User: The target is a PEGA domain-containing protein from a Gemmatimonadota bacterium.

Target sequence: MSLRRSIKTAALLGIALLAGCGSKQKVSVRTDPIGAEVYMQRRGELEINAKVKGIPGRITANAFEEDFRLIGNAPVEYEFDLSEKDVGIDTPEGSGNIVRHYKEGTIRVERAGYESVVRPVYFSGGTVSLTITLVPLSED

Starting antibody Fv, numbered sequentially along each chain: VH: QVQLVQSGSELKKPGASVKVSCKASEYTFTQYFINWVKQAPGQGFEWMGWIYPQLEVSTYAQGFTGRFVFSLDTSVSTAYLQISSLKAEDTATYYCANDYFGSSDYWGQGTTVTVSS VL: DVVMTQTPPSLPVNPGEPASISCRSSQSVPNNPFFSSLHWYLQKPGQSPQLLIYKASNRASGVPDRFSGSGSGTDFTLKISWVEAEDVGVYFCSQFNALRVTFGGGTKLEIK

Structure prediction before any mutation:
Amino acid sequence: MSLRRSIKTAALLGIALLAGCGSKQKVSVRTDPIGAEVYMQRRGELEINAKVKGIPGRITANAFEEDFRLIGNAPVEYEFDLSEKDVGIDTPEGSGNIVRHYKEGTIRVERAGYESVVRPVYFSGGTVSLTITLVPLSED
Amino acid sequence: QVQLVQSGSELKKPGASVKVSCKASEYTFTQYFINWVKQAPGQGFEWMGWIYPQLEVSTYAQGFTGRFVFSLDTSVSTAYLQISSLKAEDTATYYCANDYFGSSDYWGQGTTVTVSS
Amino acid sequence: DVVMTQTPPSLPVNPGEPASISCRSSQSVPNNPFFSSLHWYLQKPGQSPQLLIYKASNRASGVPDRFSGSGSGTDFTLKISWVEAEDVGVYFCSQFNALRVTFGGGTKLEIK
Repeated sequence: MSLRRSIKTAALLGIALLAGCGSKQKVSVRTDPIGAEVYMQRRGELEINAKVKGIPGRITANAFEEDFRLIGNAPVEYEFDLSEKDVGIDTPEGSGNIVRHYKEGTIRVERAGYESVVRPVYFSGGTVSLTITLVPLSED
Repeated sequence: QVQLVQSGSELKKPGASVKVSCKASEYTFTQYFINWVKQAPGQGFEWMGWIYPQLEVSTYAQGFTGRFVFSLDTSVSTAYLQISSLKAEDTATYYCANDYFGSSDYWGQGTTVTVSS
Repeated sequence: DVVMTQTPPSLPVNPGEPASISCRSSQSVPNNPFFSSLHWYLQKPGQSPQLLIYKASNRASGVPDRFSGSGSGTDFTLKISWVEAEDVGVYFCSQFNALRVTFGGGTKLEIK
């Protein structure tokens, strides 16, 4: 089989994990000290569905990524749909829609006076929980 | 007529950063991808990736996933390419182009970035 | 990724003579703009690129009839039925597949 998904679950499935049973993902972040700003960047695959000159077509594109966005101050919970259908594409040649399929992301935690922390997260539905102890910046 | 107007050419030292702007006019900015393309002196084209203003999502070509960042200011119909930690090999002319699924109909005039010590 | 092999790299031509430029793709290019497509560009000296042919065979607005594109599968051809002095520049193809772009190496067309 020459077709493989770019987002691999094999390394994370050494345990019998249920792949994304629901359509929602929750990310829960706590920090010590509390109150650090929590940013998240999401990444995944684009699915494009289009009809050009009456001929339907579907592409799953390579990976996409968003900019980091503030999701709150820790402790924070942030919930989103694993698939998000966007408004349609209207072009001179055809029409269609784009669906974003979120697969993974990065959490960045920032607090004045402390080192920034960057952690990968993987989305399979349910809840991903992070507890982060921040390290003060040194004035050596 | 569709226009993509890029910022002026820049001379930089290794290790610096540069941010190239690409201002679009005469079309609906959110409806088309913006490609970024590198042309080193005397060389052909390297596709760097695209940004899609409607969704504010990006894809980067291999080799352009680290020091290269695409961004937008949709309020002024402008796309940006930022290159950090500049190296001599980044010396090139950088183009933006509006793009409809691989067909880049209109290109900016190019921005030459020269990196020398 | 798809590899585009473009030939010849240099093409000296007398005015009024035909010219032909080839692009070969490492993977088949179906004629469907959302899955895979092939385009041709011209970069005249000192200018930014301009689109000549989109989707293998469609001339862009303002492109003279002497330019034509053809081909399917892995082999694509740009033809100029007669070359004029204004045609000087670098011609290159691009291939679009799964929202990724690959350029051919280019062909420098020169007047003898």

Expert: The structures and binding effects here are computed, so experiments might show something different.

User: The first trial changes VH Val57 to Ile, VH Phe101 to Tyr and VL Phe34 to Tyr. What happens?

Expert: The modelled interaction gets much weaker. Originally, VH Val57 in CDR-H2 rests against target Phe64, VH Phe101 in CDR-H3 against target Ile89, and VL Phe34 in CDR-L1 against target Ala50 and Val52. These nonpolar partners may suit added hydroxyls poorly, but the variant cannot be placed reliably. The starting Fv remains the working design.

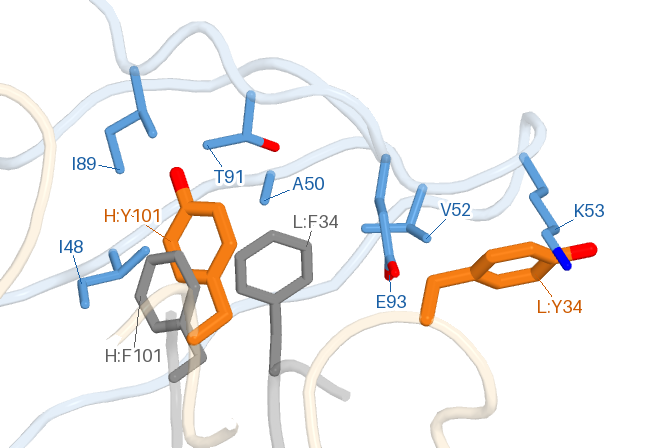
VL Phe34 to Tyr and VH Phe101 to Tyr are overlaid on the earlier pose, old side chains gray and new ones orange, with target residues including Ala50, Val52 and Ile89 in blue. Each close-up shows one of several predicted models, with close polar atoms joined by dashes; the discussion ignores those that don't recur across predictions.

User: What about VH Val57 to Ser with VH Tyr100 to Phe?

Expert: This pair is predicted to impair binding and is dropped. VH Tyr100 in CDR-H3 hydrogen-bonds to target Thr91 and lies against it and Glu93. Phenylalanine lacks the hydroxyl, and serine offers target Phe64 less nonpolar surface. Either could matter, though the new contacts are uncertain.

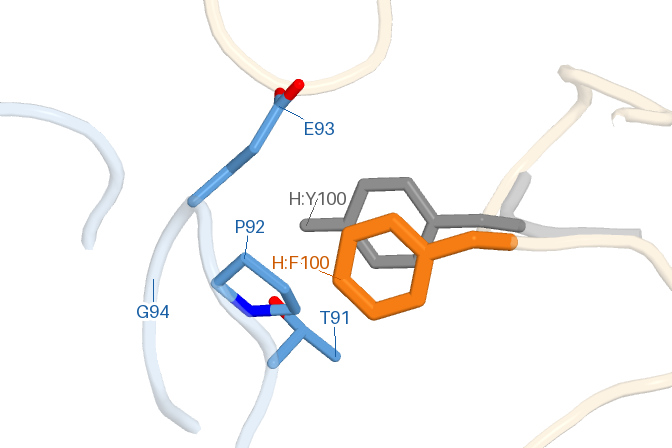
VH Tyr100 to Phe is overlaid on the earlier pose near target Thr91 and Glu93.

User: And VL Pro33 to Phe with VL Phe35 to Leu?

Expert: They are computed to be unfavorable, so neither stays. In CDR-L1, VL Pro33 meets target Val52 and VL Phe35 meets target Ile59. Losing the rigid proline might reshape the loop, but there is no dependable pose to confirm that.

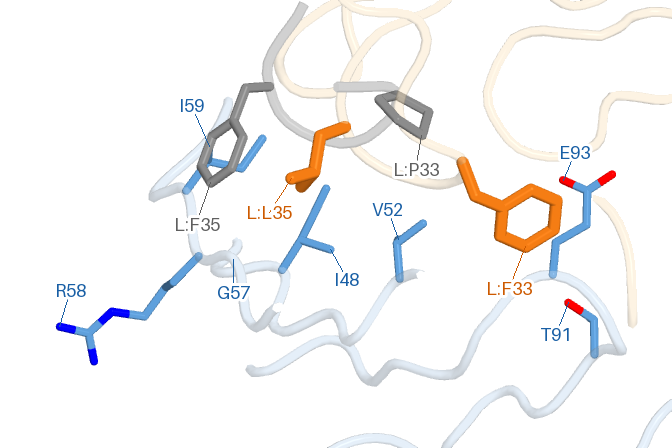
VL Pro33 to Phe and VL Phe35 to Leu appear with target Val52 and Ile59.

User: How do VH Val57 to Phe, VH Tyr100 to Gln and VL Arg100 to Gln fare?

Expert: They are predicted to weaken binding greatly and are discarded. VL Arg100 in CDR-L3 only grazes target Asn62, so crowding at target Phe64 or losing the ring against target Thr91 seems a likelier cause. The variant's placement is unresolved.

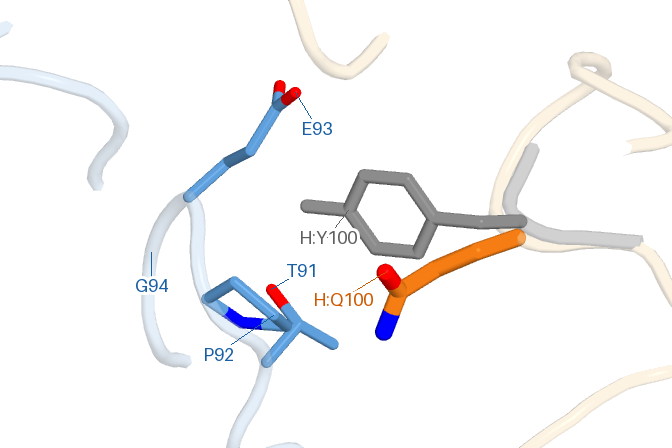
VH Tyr100 to Gln is superimposed on the earlier pose beside target Thr91 and Glu93.

User: What comes of VH Tyr52 to Phe, VH Asp99 to Trp and VL Ser37 to Thr?

Expert: The modelled interaction gets much stronger, and this becomes the working design. VH Tyr52 in CDR-H2 sits against target Ile98, which phenylalanine only brushes. VH position 99 in CDR-H3 and VL position 37 in CDR-L1 have no consistent target contact before or after. The pose shifts, and VL Ala98 gains a backbone hydrogen bond to target Asn62. The mutated residues' own contacts do not explain the gain, which may be indirect.

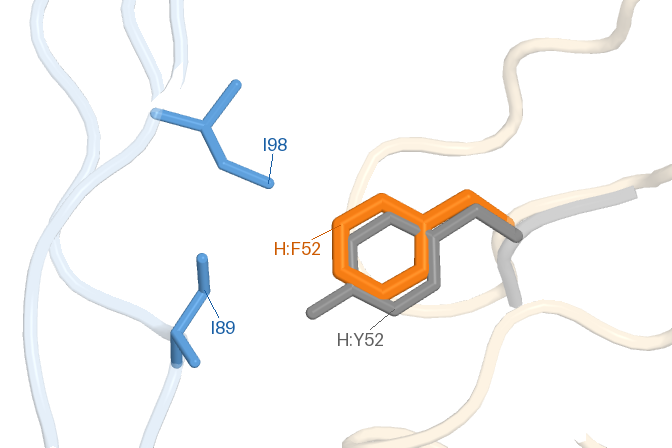
VH Tyr52 to Phe is shown with target Ile89 and Ile98.

User: What about VH Glu56 to Arg with VL Lys55 to Arg?

Expert: Predicted binding is essentially unchanged, and the working design stays. VH Glu56 in CDR-H2 skims target Glu65 and Glu66, whereas arginine forms a salt bridge with target Asp67. In CDR-L2, VL Arg55 keeps lysine's salt bridge to target Glu93 and adds packing there, while VL Pro33 settles against target Val52. Complementary charge brings no evident net benefit here.

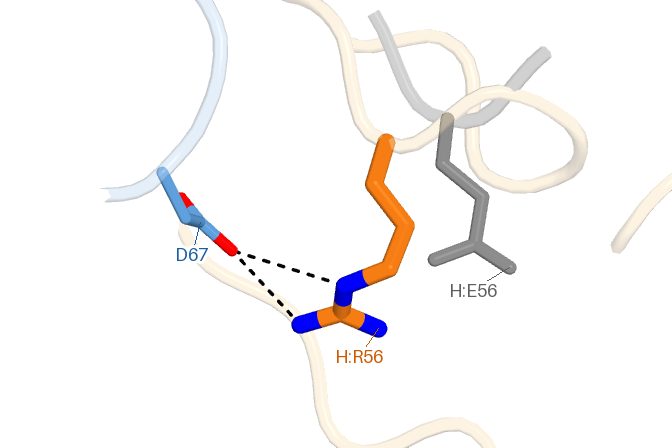
VH Glu56 to Arg appears beside target Asp67.

User: And VH Leu55 to Pro, VH Glu56 to Asn and VL Phe35 to Asn?

Expert: This set is computed to be highly unfavorable and is left behind. VH Leu55 in CDR-H2 leans on target Asp86 and Arg100, VH Glu56 makes only glancing contact, and VL Phe35 now covers target Ala50 and Gly57 through Ile59. Proline could remove packing and strain CDR-H2, although no trustworthy pose emerges.

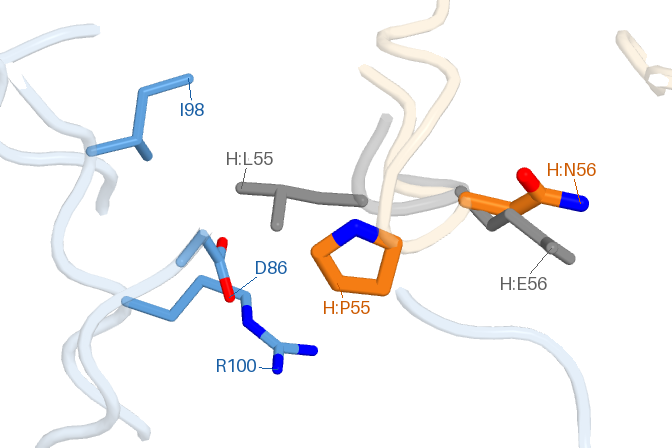
VH Leu55 to Pro and VH Glu56 to Asn are shown with target Asp86, Ile98 and Arg100.

User: How does VH Phe101 to Ile with VL Leu99 to Trp do?

Expert: It is predicted to impair binding severely and is not kept. VH Phe101 contacts target Ile48 and Ile89, and VL Leu99 in CDR-L3 also meets that Ile48. Shrinking one side chain while enlarging the other may spoil the fit to this hydrophobic patch, but the new arrangement is unclear.

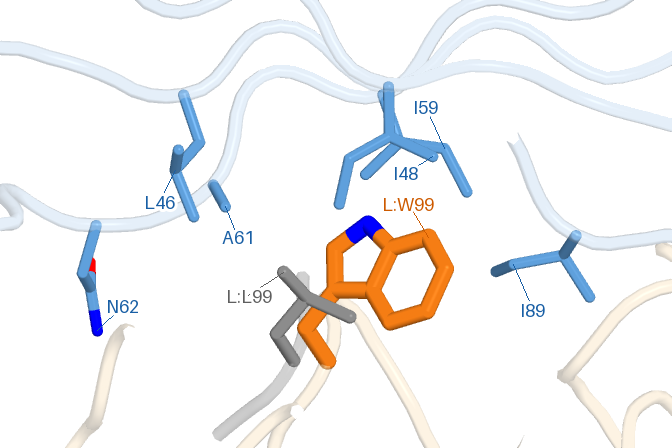
VL Leu99 to Trp appears among target Leu46, Ile48 and Asn62.

User: What about VH Tyr100 to Met with VL Leu99 to Thr?

Expert: The modelled interaction gets far weaker, so both are dropped. Methionine gives up tyrosine's packing against target Thr91 and scarcely reaches target Ile89. Threonine meets target Ala61 in place of Ile48. The salt bridge from VL Lys55 to target Glu93 and the hydrogen bond from VL Ala98 to target Asn62 also disappear. Reduced hydrophobic coverage plausibly contributes.

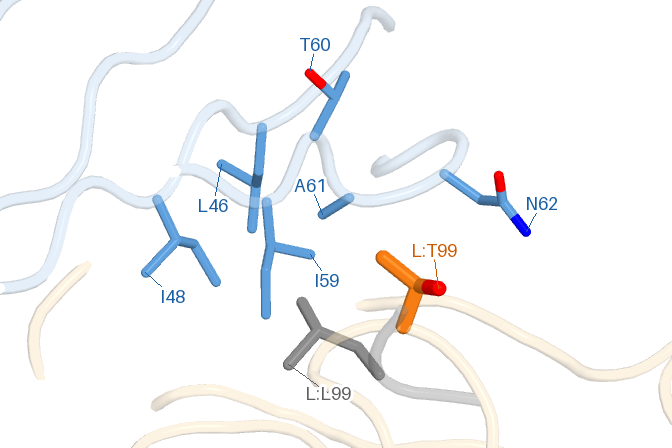
VL Leu99 to Thr is shown with target Ile48, Ala61 and Asn62.

User: And VH Thr59 to Leu with VL Phe35 to Tyr?

Expert: These are predicted to weaken binding sharply, and the working design stands. VH Thr59 in CDR-H2 hydrogen-bonds to the backbone of target Ala63, which leucine's side chain cannot do. Tyrosine adds a hydroxyl to the ring near target Ala50 and Ile59. Without a reliable pose, both explanations are tentative.

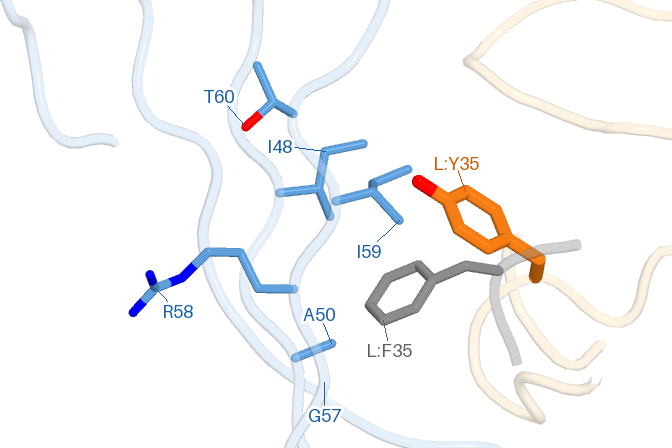
VL Phe35 to Tyr is overlaid on the earlier pose near target Ala50, Arg58 and Ile59.

User: What happens with VH Tyr100 to Thr and VL Phe35 to Ser?

Expert: Together they are predicted to improve binding greatly, and both enter the working design. Threonine lies against target Glu93 rather than Thr91, while serine keeps none of phenylalanine's steady contacts. The pose shifts: VH Tyr27 hydrogen-bonds to the backbone of target Asp90, and VH Tyr32 meets target Thr91 and hydrogen-bonds to Glu93. VL Lys55 loses its salt bridge. These two small residues may let CDR-H1 settle onto the target, though neither can be credited alone.

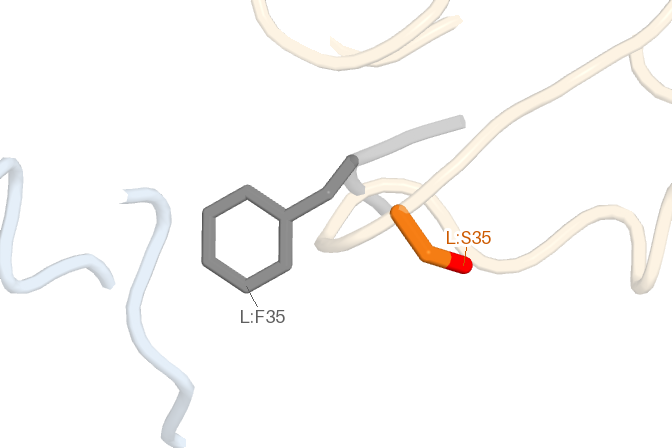
VL Phe35 to Ser is shown with the old binder laid onto the new pose and no target residue close enough to draw.

User: How about VH Tyr32 to Asp, VL Phe34 to Glu and VL Leu99 to Ser?

Expert: The combination is computed to be strongly unfavorable and is set aside. VL Phe34 now spans target Ala50, Val52 and Ile55 through Ile59, and VL Leu99 contacts target Ile48 and Asn62, with a backbone hydrogen bond to the latter. Charged or polar replacements probably suit these largely nonpolar surfaces poorly, and aspartate could repel target Glu93, the partner of VH Tyr32. The variant's own contacts are undetermined.

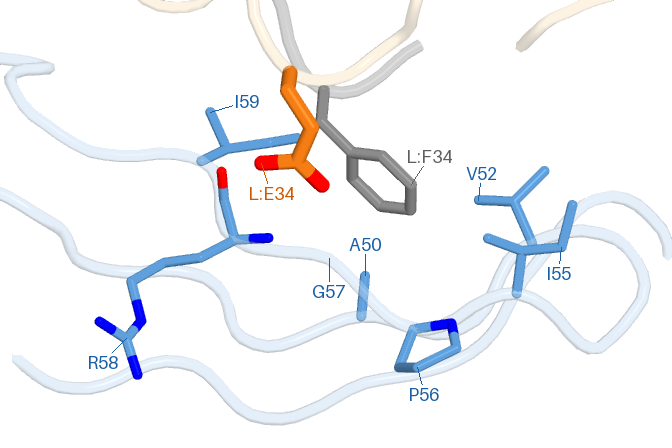
VL Phe34 to Glu is superimposed on the earlier pose near target Val52, Ile55 and Ile59.

User: And VH Gln31 to Arg, VH Tyr106 to Gly and VL Phe34 to Ile?

Expert: The modelled interaction gets much weaker, so none is kept. In CDR-H1, arginine trades a hydrogen bond to the backbone of target Asp90 for a salt bridge with that residue. In CDR-H3, glycine loses a faint contact with target Glu93. Isoleucine misses target Ile55, Pro56 and Arg58, although VL Pro33 picks up target Ile55 and VL Ser35 reaches target Ile59. VH Tyr27 loses its hydrogen bond, and VH Phe33 leaves target Leu46 and Ile48. The losses apparently outweigh the gains.

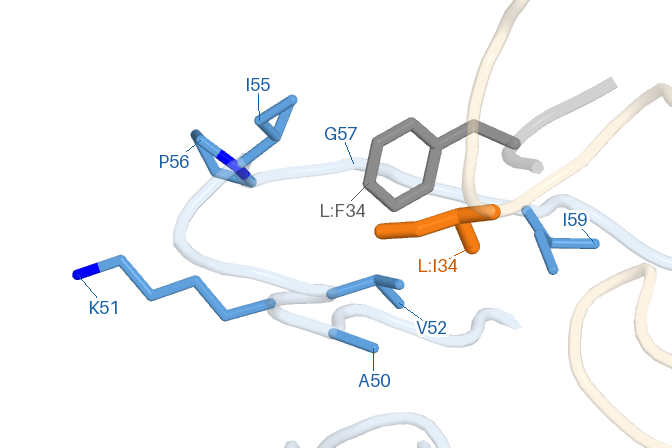
VL Phe34 to Ile appears with target Ala50, Val52, Ile55 and Ile59.

User: What about VH Ser58 to Thr, VH Thr100 to Tyr and VL Pro33 to Phe?

Expert: They are predicted to impair binding greatly and are dropped. VH Ser58 in CDR-H2 pairs backbone to backbone with target Glu65, VH Thr100 touches target Glu93, and VL Pro33 meets target Val52. The added rings may not fit the shifted pose, but the variant cannot be positioned with confidence.

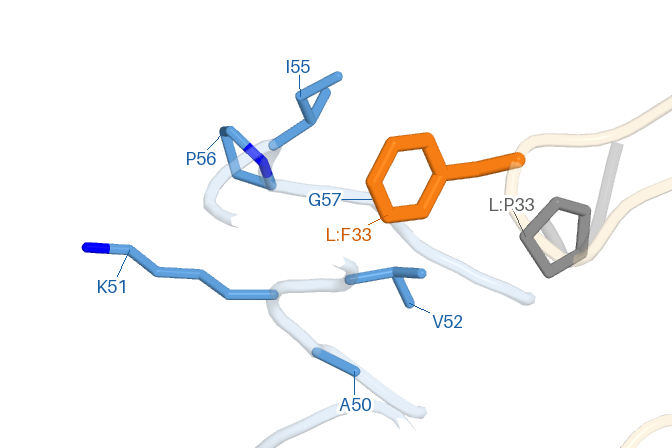
VL Pro33 to Phe is shown with target Val52, Ile55 and Pro56.

User: Which design is best overall, and what does this target want?

Expert: The best carries VH Tyr52 to Phe, VH Asp99 to Trp, VH Tyr100 to Thr, VL Phe35 to Ser and VL Ser37 to Thr, and its modelled interaction is far stronger than the starting one.

Its sequence: VH: QVQLVQSGSELKKPGASVKVSCKASEYTFTQYFINWVKQAPGQGFEWMGWIFPQLEVSTYAQGFTGRFVFSLDTSVSTAYLQISSLKAEDTATYYCANWTFGSSDYWGQGTTVTVSS VL: DVVMTQTPPSLPVNPGEPASISCRSSQSVPNNPFSSTLHWYLQKPGQSPQLLIYKASNRASGVPDRFSGSGSGTDFTLKISWVEAEDVGVYFCSQFNALRVTFGGGTKLEIK

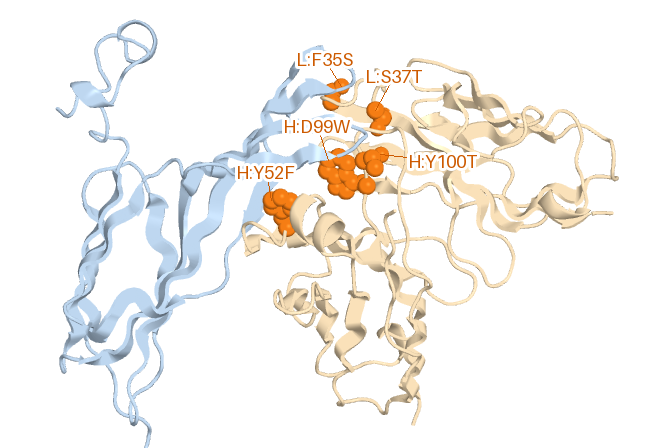
The whole final complex shows the target in pale blue, the binder in pale orange and the mutated side chains as orange spheres.

The predictions favor hydrophobic coverage of the target's strands: aromatic VL Phe34 and VH Phe101 over target Ala50, Val52 and Ile59, VH Phe33, Trp50 and Phe52 around target Leu46 and Ile98, and aliphatic VL Leu99, VH Leu55 and VH Val57 against target Ile48, Ile98 and Phe64, respectively. They also favor hydrogen bonds from VH Tyr27 and Gln31 to target Asp90, VH Tyr32 and Ser104 to target Glu93, and VH Ser58 and Thr59 to the target backbone at Glu65 and Ala63. Small, polar VH Thr100 and VL Ser35 are favored as a pair.

The predictions discourage replacing VL Phe34, VL Leu99, VH Val57 or VH Phe101, or swapping VL Pro33 for a bulky aromatic, and an extra salt bridge does not assure a gain. Because every trial combines mutations, these single-position preferences remain inferences.